Fitting an antibody to a charged site on an EthD family reductase

This site on a bacterial EthD family reductase crowds acidic and basic side chains together beside a hydrophobic patch, so a charge that attracts one target residue can easily repel its neighbour. The binder is an antibody Fv. All structures and effects come from computed models and their comparison, not from measurement.

Target sequence: MTAHLLILYPYPQNAGEFDRAYREEHLPYAGPRLAGATSVATKRVVGPAFAPPPYHLMSDVSFPTIEALKACATSSGGQEALAHAASISSGGAPTILVVADDR

Starting design: VH: QVQLVQSGAEVKKPGASVKVSCKASGYTFTSSYTNWVRQAPGQGLEWMGEIDWDSGDTYYDEKFQGRVTMTRDTSISTAYMELSRLRSDDTAVYYCARIELIGFISVYYWGQGTTVTVSS VL: DIQMTQSPSFLSASVGDRVTITCRASQSISTFLAWYQQKPEKAPKRLIYKASNLASGVPSRFSGSGSGTEFTLTISSLQPEDFATYYCQQLKSLSTTFGQGTKLEIK

Modelled complex:
């Protein structure tokens, strides 16, 4: 059963600076540290205005099983990657969700 | 592979405006950003601004605030940069650069450049 | 704005030489630095990202190092196709800036 680690970033103080930090520093930092991940998808949260929107950007990191996700999340690499995500999130701590495909 | 084709060279007089287009072809499924960078003859590179492809949000360098407008038309995969109230020191080659987020990598694609000459 | 100063502005070298180009930031930019190669009448090509990561398709003779305010680009054994102008770019601030460039010429 495919599992997903979802990182939801609140709206940052400066969206351009956050986007720069995410793509230029965080992704290259996180990639080698997220052992067992099979893919990552980055999604801009777009839609009708809430003012402010609850989230700016979502990172969806896929794993082949929930066990692989848990092993990554408890590893030193996984914890470093999540700490780095928090360090660039000027809008506050990201919301971290663990989800599985329904089937 | 994404390929970027920019509009052709422009000759303008001081006080006019120019609008440069940057059309992407190839597969473009991922989140992306388009940057505009110019280079005056014999000079270095100067960042002008960025547009987020998904949201249309723009971020401009302070030097160009009030003179530059960046837009995109998602239906034809084209980004635009318009620079108004042109002066002779706006003479440059204008590049678009598309940044695509593919997995844990930011992949950069550059247009061929558009020469804009501003002379009286 | 964060100013980027490259040195040297011009560099003359022979094929096979080891070459280093330095870039100094006016304030700390952590590892928010990229290196570019530009040949005449061509768009820039990204060589290095996050100070030390080699971009896809870039030969292994290129390497980058540094953090904070001091950064270097090294070419370990210069090849004929490496004669170009090199730029660093800071990506820490929204208003990203390039160094003034280093023109690498054949000796």
């Amino acid at each position: 059963m495919t599992a997903h680690l979802l990182i939801l970033y609140p709206y940052p103080q400066n969206a351009g600076e956050f986007d720069r930090a995410y793509r230029e520093e965080h992704l290259p930092y996180a990639g080698p540290r997220l052992a067992g991940a099979t893919s990552v998808a980055t999604k801009r949260v777009v839609g009708p205005a809430f003012a402010p929107p609850p989230y700016h950007l979502m990172s969806d990191v896929s794993f082949p099983t929930i066990e692989a996700l848990k092993a990554c999340a408890t590893s030193s690499g996984g914890q470093e990657a999540l700490a780095h995500a928090a360090s660039i999130s000027s809008g506050g701590a990201p919301t971290i969700l663990v989800v599985a495909d329904d089937r | 592979q994404v390929q970027l084709v920019q509009s052709g060279a422009e000759v303008k007089k001081p006080g006019a405006s120019v609008k440069v287009s940057c059309k992407a072809s190839g597969y473009t499924f991922t989140s992306s950003y388009t940057n505009w960078v110019r280079q005056a003859p014999g000079q270095g590179l100067e960042w002008m601004g960025e547009i987020d492809w998904d949201s249309g949000d723009t971020y401009y360098d302070e030097k160009f605030q009030g003179r530059v407008t960046m837009t995109r038309d998602t239906s034809i995969s084209t980004a635009y940069m318009e620079l108004s109230r042109l002066r002779s020191d706006d003479t440059a080659v204008y590049y678009c650069a598309r940044i695509e987020l593919i997995g844990f990598i930011s992949v950069y694609y550059w247009g061929q450049g558009t020469t804009v000459t501003v002379s009286s | 704005d964060i100013q980027m100063t490259q040195s040297p502005s011009f560099l003359s070298a022979s094929v096979g030489d080891r070459v280093t180009i330095t870039c100094r930031a006016s304030q700390s930019i952590s590892t928010f630095l990229a290196w570019y190669q530009q040949k005449p009448e061509k768009a820039p090509k990204r060589l290095i990202y996050k100070a030390s990561n080699l971009a896809s398709g870039v030969p292994s003779r290129f390497s980058g190092s540094g953090s904070g305010t001091e950064f270097t680009l090294t070419i370990s054994s210069l090849q004929p196709e490496d004669f170009a102008t090199y730029y660093c770019q800071q990506l820490k601030s929204l208003s990203t800036t390039f160094g003034q460039g280093t023109k690498l010429e054949i000796k």

Numbering runs sequentially along each chain, without an antibody scheme. Binder residues are marked heavy-chain or light-chain, and unmarked residues are the target's.

Q: What does heavy-chain S106A do to the starting design?

A: It is predicted to diminish binding greatly. The serine hydrogen-bonds to the backbone of R23. Alanine lacks the hydroxyl, and the antibody can no longer be placed reliably, which suggests that this bond helps anchor the loop.

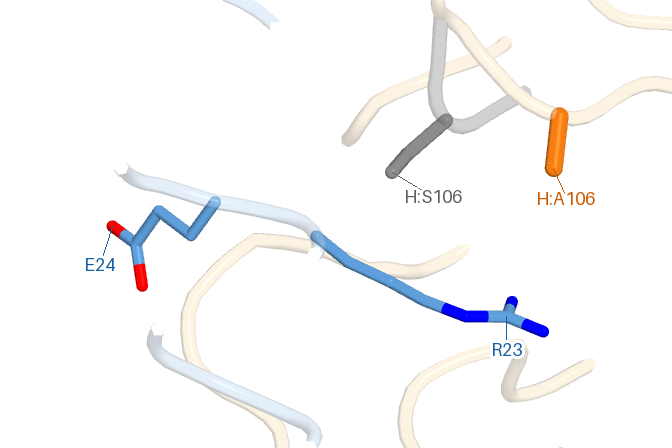
Heavy-chain S106A near target R23 and E24, with the old side chain gray, the new one orange and the target blue. Dashes in these pictures mark polar contacts in a single prediction; the text counts only contacts that most of the models share.

Q: How does light-chain K50H/T96Y fare?

A: It gives a large predicted loss. The lysine lies against E25 and P28, and the threonine against R20. Histidine may complement the acid less well, or tyrosine may crowd the arginine, but the modelled complex is too uncertain to tell.

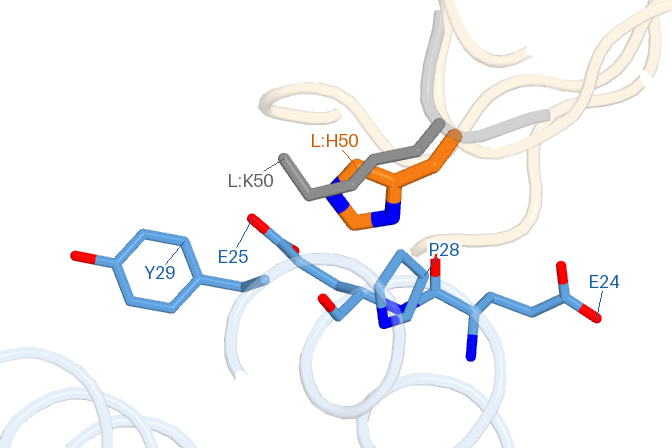
Light-chain K50H overlaid on the earlier pose, near target E24, E25, P28 and Y29.

Q: What about heavy-chain D52E/Y108R with light-chain Y49M?

A: This design is expected to be a much weaker binder. Originally, heavy-chain D52 forms a salt bridge with R44, heavy-chain Y108 hydrogen-bonds to E24, and light-chain Y49 rests on P28. No dependable arrangement emerges after the change, and no single substitution can be blamed.

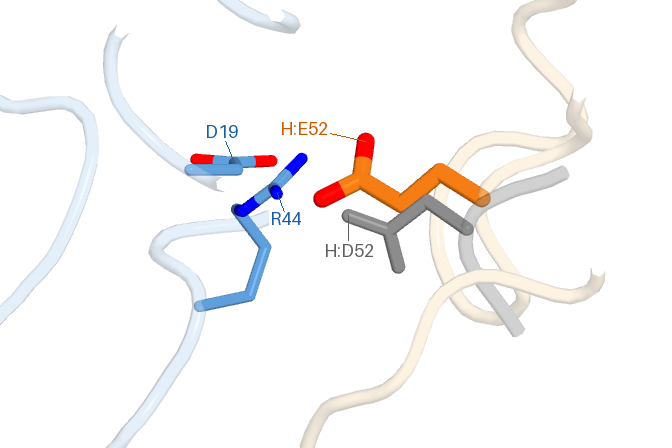
Heavy-chain D52E overlaid on the earlier pose, near target D19 and R44.

Q: What follows from heavy-chain Y33Q?

A: Predicted binding is sharply reduced. The tyrosine hydrogen-bonds to D19 and lies against both D19 and R23. With glutamine the docking becomes uncertain, so a flexible amide seems a poor stand-in for a hydroxyl on a rigid ring.

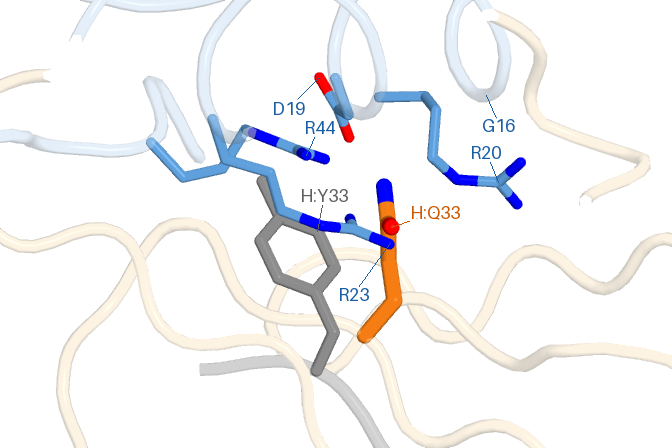
Heavy-chain Y33Q overlaid on the earlier pose, near target D19, R23 and R44.

Q: How does heavy-chain Y33F/Y59Q with light-chain S93L compare?

A: By the model, it is far less likely to bind. Phenylalanine lacks the hydroxyl that bonds to D19, and glutamine replaces a ring covering A15 and G16. Light-chain S93 bonds to R20 through its backbone, which leucine could in principle still do. Without a trustworthy structure, the cause stays open.

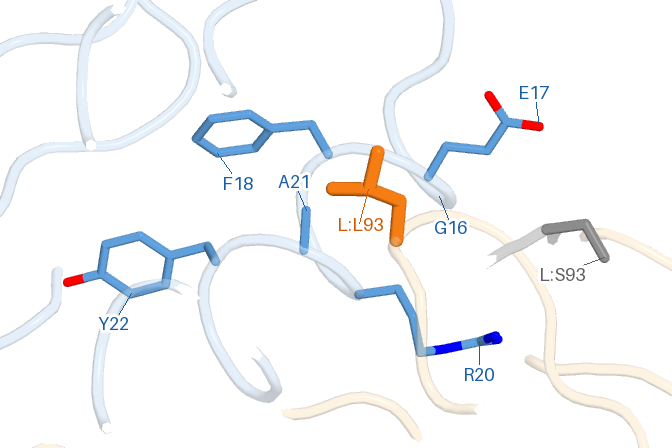
Light-chain S93L overlaid on the earlier pose, near target E17, R20 and A21.

Q: What is the effect of heavy-chain S31V?

A: It is predicted to boost binding. Serine's hydrogen bond to the T42 backbone gives way to valine contacts with T42, K43 and R44. Heavy-chain Y59 leaves A15 and bonds to the G16 backbone, while heavy-chain S55 and heavy-chain D57 lose their polar links to R44. Broader coverage of the strand apparently outweighs those losses, and this becomes the best design so far.

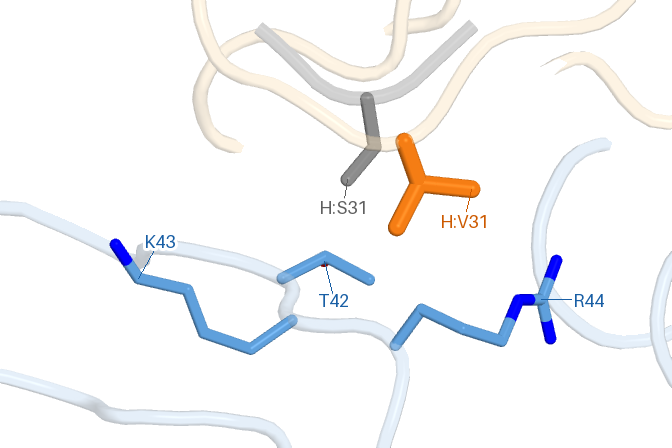
Heavy-chain S31V beside target T42, K43 and R44.

Q: What happens on adding heavy-chain T30V/F104W?

A: Predicted binding is improved. The phenylalanine touches G31, L34 and V40, whereas tryptophan also reaches L27, A30 and V61. The threonine only grazes T42, and valine makes no lasting contact. Better filling of the hydrophobic patch is the likely reason, though this design does not isolate it. Both substitutions are kept.

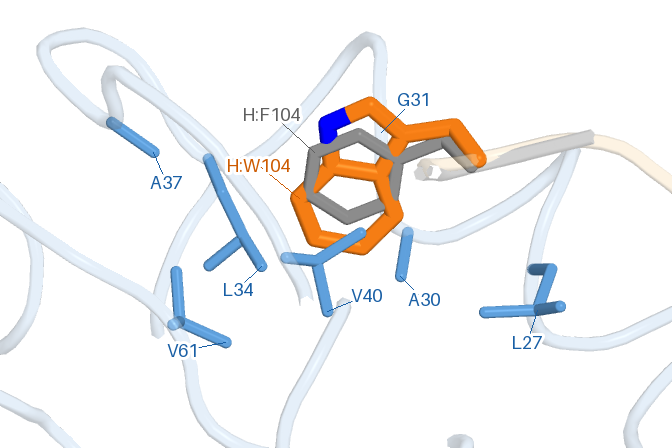
Heavy-chain F104W among target L27, A30, G31, L34, V40 and V61.

Q: How does heavy-chain F29D/S55T/I105V fare?

A: It brings a predicted gain. The new threonine just brushes R44, and the other two positions make no persistent target contact before or after, so the contacts do not explain the result. All three substitutions join the best design so far.

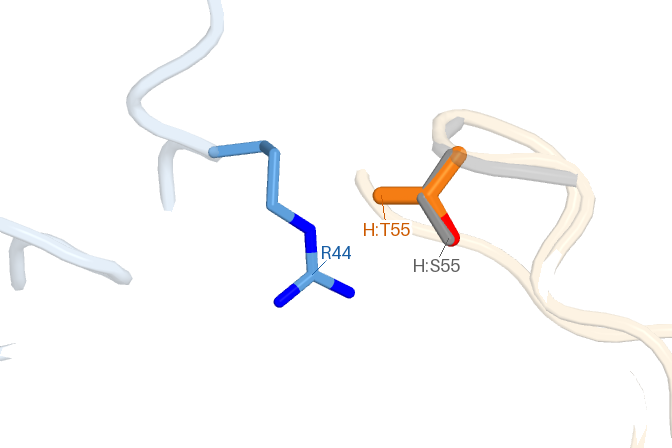
Heavy-chain S55T near target R44.

Q: What does heavy-chain S106T do?

A: Predicted binding is essentially unchanged. Threonine leans against R23 in place of serine's hydrogen bond to that backbone. The bond is therefore not indispensable here, perhaps because threonine offers compensating contact that alanine cannot. Serine stays.

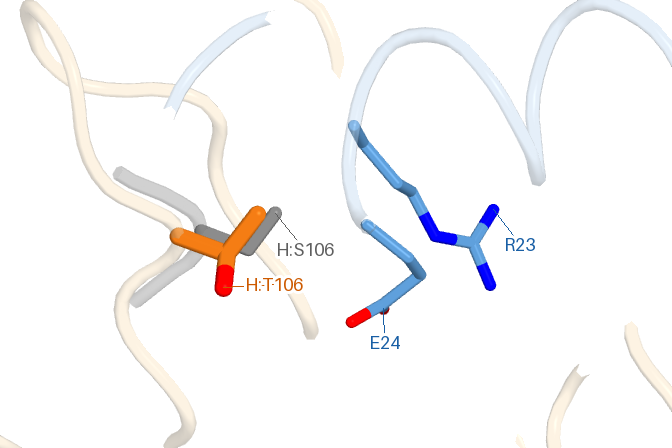
Heavy-chain S106T near target R23 and E24.

Q: What about heavy-chain T58A/W104F?

A: This is expected to be a weaker binder. Neither the threonine nor the alanine engages the target steadily. Phenylalanine retains most of the hydrophobic patch but loses V61, which supports a role for tryptophan's reach, although an indirect effect of the alanine is possible. Neither substitution is kept.

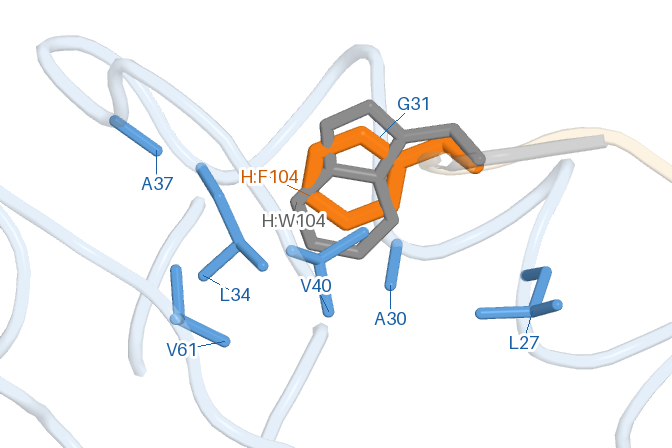
Heavy-chain W104F among target L27, A30, G31, L34, V40 and V61.

Q: How does heavy-chain D52Q/Y108N with light-chain K50L compare?

A: The model makes it less likely to bind. Glutamine touches R44 without a salt bridge, asparagine loses tyrosine's bond to E24, and leucine keeps P28 but not E25. The changes spread: heavy-chain S106 loses its bond to R23, light-chain R46 its salt bridge with E24, and light-chain Y49 its contact with P28. Heavy-chain T55 settles against R44, but that seems too little to offset the thinner polar network.

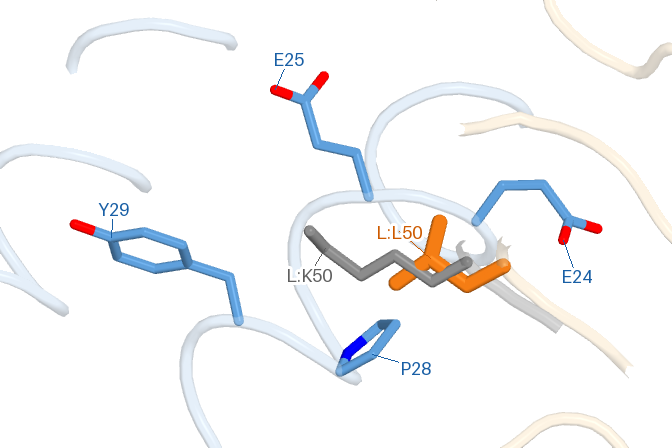
Light-chain K50L near target E24, E25, P28 and Y29.

Q: What follows from heavy-chain Y59W/L101D with light-chain K50W?

A: A large predicted loss follows. Heavy-chain L101 nestles against Y22, R23 and T42, while aspartate touches L27 and T42. Heavy-chain W59 covers A15 and G16 without tyrosine's hydrogen bond, and light-chain W50 adds Y29 but removes a positive charge near E25. Putting an acid in leucine's place is a plausible cost, though any of the three may contribute.

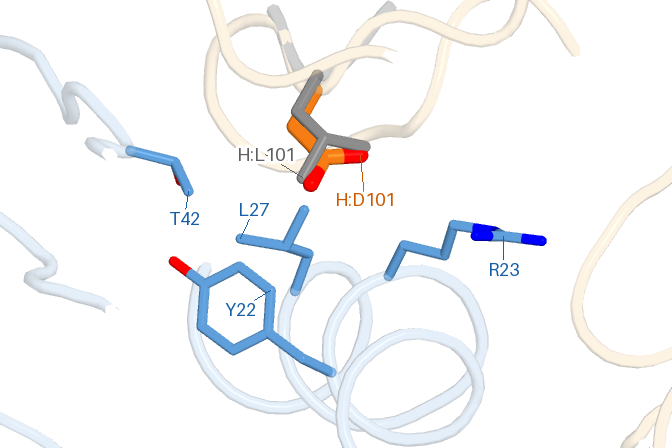
Heavy-chain L101D among target Y22, R23, L27 and T42.

Q: What is the effect of heavy-chain Y33Q/W104V with light-chain F32K?

A: Predicted binding is greatly reduced. Glutamine bonds to R23, where tyrosine in the best design so far bonds to D19 and R44. Valine meets G31, A37, S39 and V40, abandoning much of the hydrophobic patch. Lysine trades ring contacts with A21, E24 and E25 for a salt bridge to E25. The antibody shifts and heavy-chain E50 loses its salt bridge with R23, so the new bonds seem to come with a poorer overall fit.

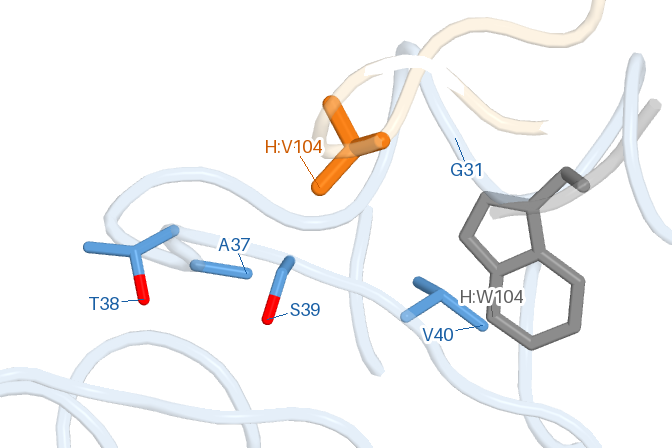
Heavy-chain W104V near target G31, A37, S39 and V40, with the old binder overlaid on the new pose.

Q: How does light-chain Y49W/L94D fare?

A: It is expected to be a far weaker binder. Tryptophan rests on P28 as tyrosine does. The leucine touches G16 and bonds through its backbone to R20, whereas aspartate forms a salt bridge with R20 and hydrogen bonds to N14 and the E17 backbone. Light-chain L91 loses contact with R20. These contacts do not readily explain so large a loss, though stripping water from the aspartate may be costly.

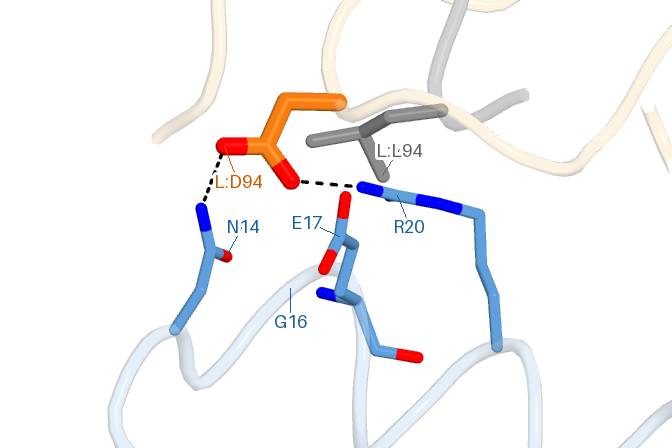
Light-chain L94D near target N14, G16, E17 and R20.

Q: What does heavy-chain Y33R do?

A: It is predicted to diminish binding severely. Arginine replaces tyrosine's hydrogen bonds with a salt bridge to D19, but sits close to the positive R23 and R44. Heavy-chain E50 loses its pairing with R23, and heavy-chain Y59 leaves G16. Repulsion probably outweighs the new attraction, and, as with glutamine, the ring is gone.

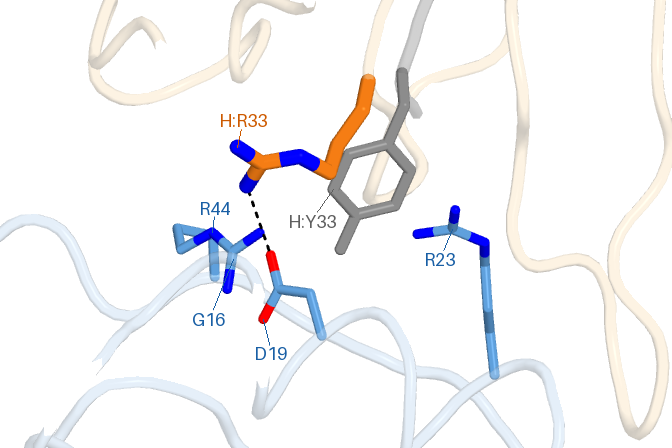
Heavy-chain Y33R among target G16, D19, R23 and R44.

Q: What about heavy-chain Y33D/S106Y with light-chain T96D?

A: This design is much less likely to bind, by the model, and its placement is unreliable. Heavy-chain D33 would put an acid beside D19 in place of the bonded tyrosine, and heavy-chain Y106 may be too bulky where serine meets the R23 backbone. Light-chain T96 only skims R20 beforehand. The individual effects cannot be separated.

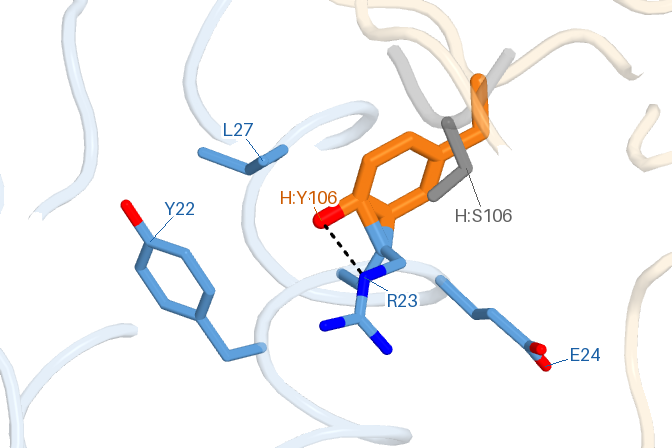
Heavy-chain S106Y overlaid on the earlier pose, near target Y22, R23, E24 and L27.

Q: How does heavy-chain D52E fare alone?

A: Predicted binding stays about level. Glutamate keeps the salt bridge with R44, lies against that residue and avoids aspartate's close approach to D19. This hints that its companion substitutions caused the earlier loss, though the background has since changed. Aspartate is retained.

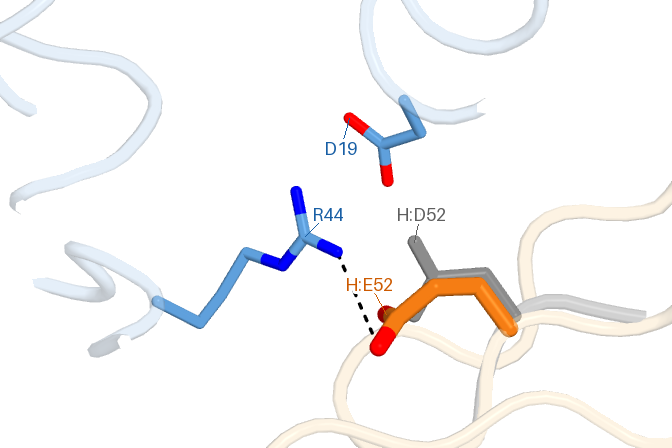
Heavy-chain D52E near target D19 and R44.

The best design overall carries heavy-chain F29D/T30V/S31V/S55T/F104W/I105V with an unchanged light chain. Its interface is modelled with confidence, and it is expected to be a much stronger binder than the starting design.

Final design: VH: QVQLVQSGAEVKKPGASVKVSCKASGYTDVVSYTNWVRQAPGQGLEWMGEIDWDTGDTYYDEKFQGRVTMTRDTSISTAYMELSRLRSDDTAVYYCARIELIGWVSVYYWGQGTTVTVSS VL: DIQMTQSPSFLSASVGDRVTITCRASQSISTFLAWYQQKPEKAPKRLIYKASNLASGVPSRFSGSGSGTEFTLTISSLQPEDFATYYCQQLKSLSTTFGQGTKLEIK

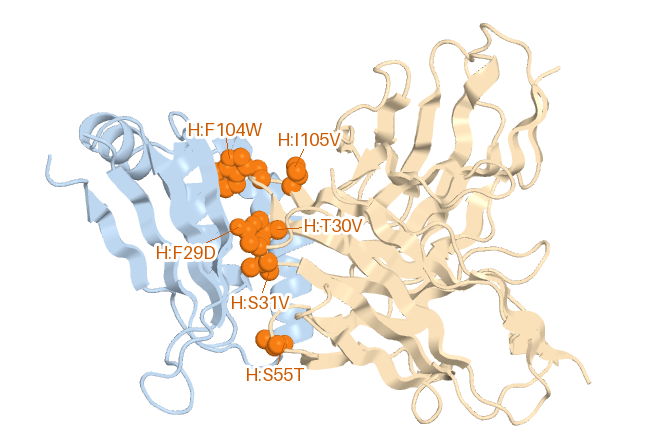
The final complex, with the target pale blue, the binder pale orange and side chains that differ from the start as orange spheres.

The predictions favor nonpolar coverage of the target's strands and hydrophobic patch: a large aromatic at heavy-chain 104 reaching V61, valine at heavy-chain 31 along T42 to R44, and probably leucine at heavy-chain 101. Among the charges, they favor tyrosine at heavy-chain 33 between D19, R23 and R44, small serine or threonine at heavy-chain 106, and acids at heavy-chain 50 and 52 facing the arginines. Heavy-chain Y108 and light-chain R46 hold E24, light-chain K50 lies beside E25, and the backbone at light-chain 93 and 94 holds R20, though their individual importance is not isolated. The predictions argue against shrinking the large aromatic, thinning this polar network, or replacing well-seated rings and leucines with charged side chains, even when a new salt bridge forms.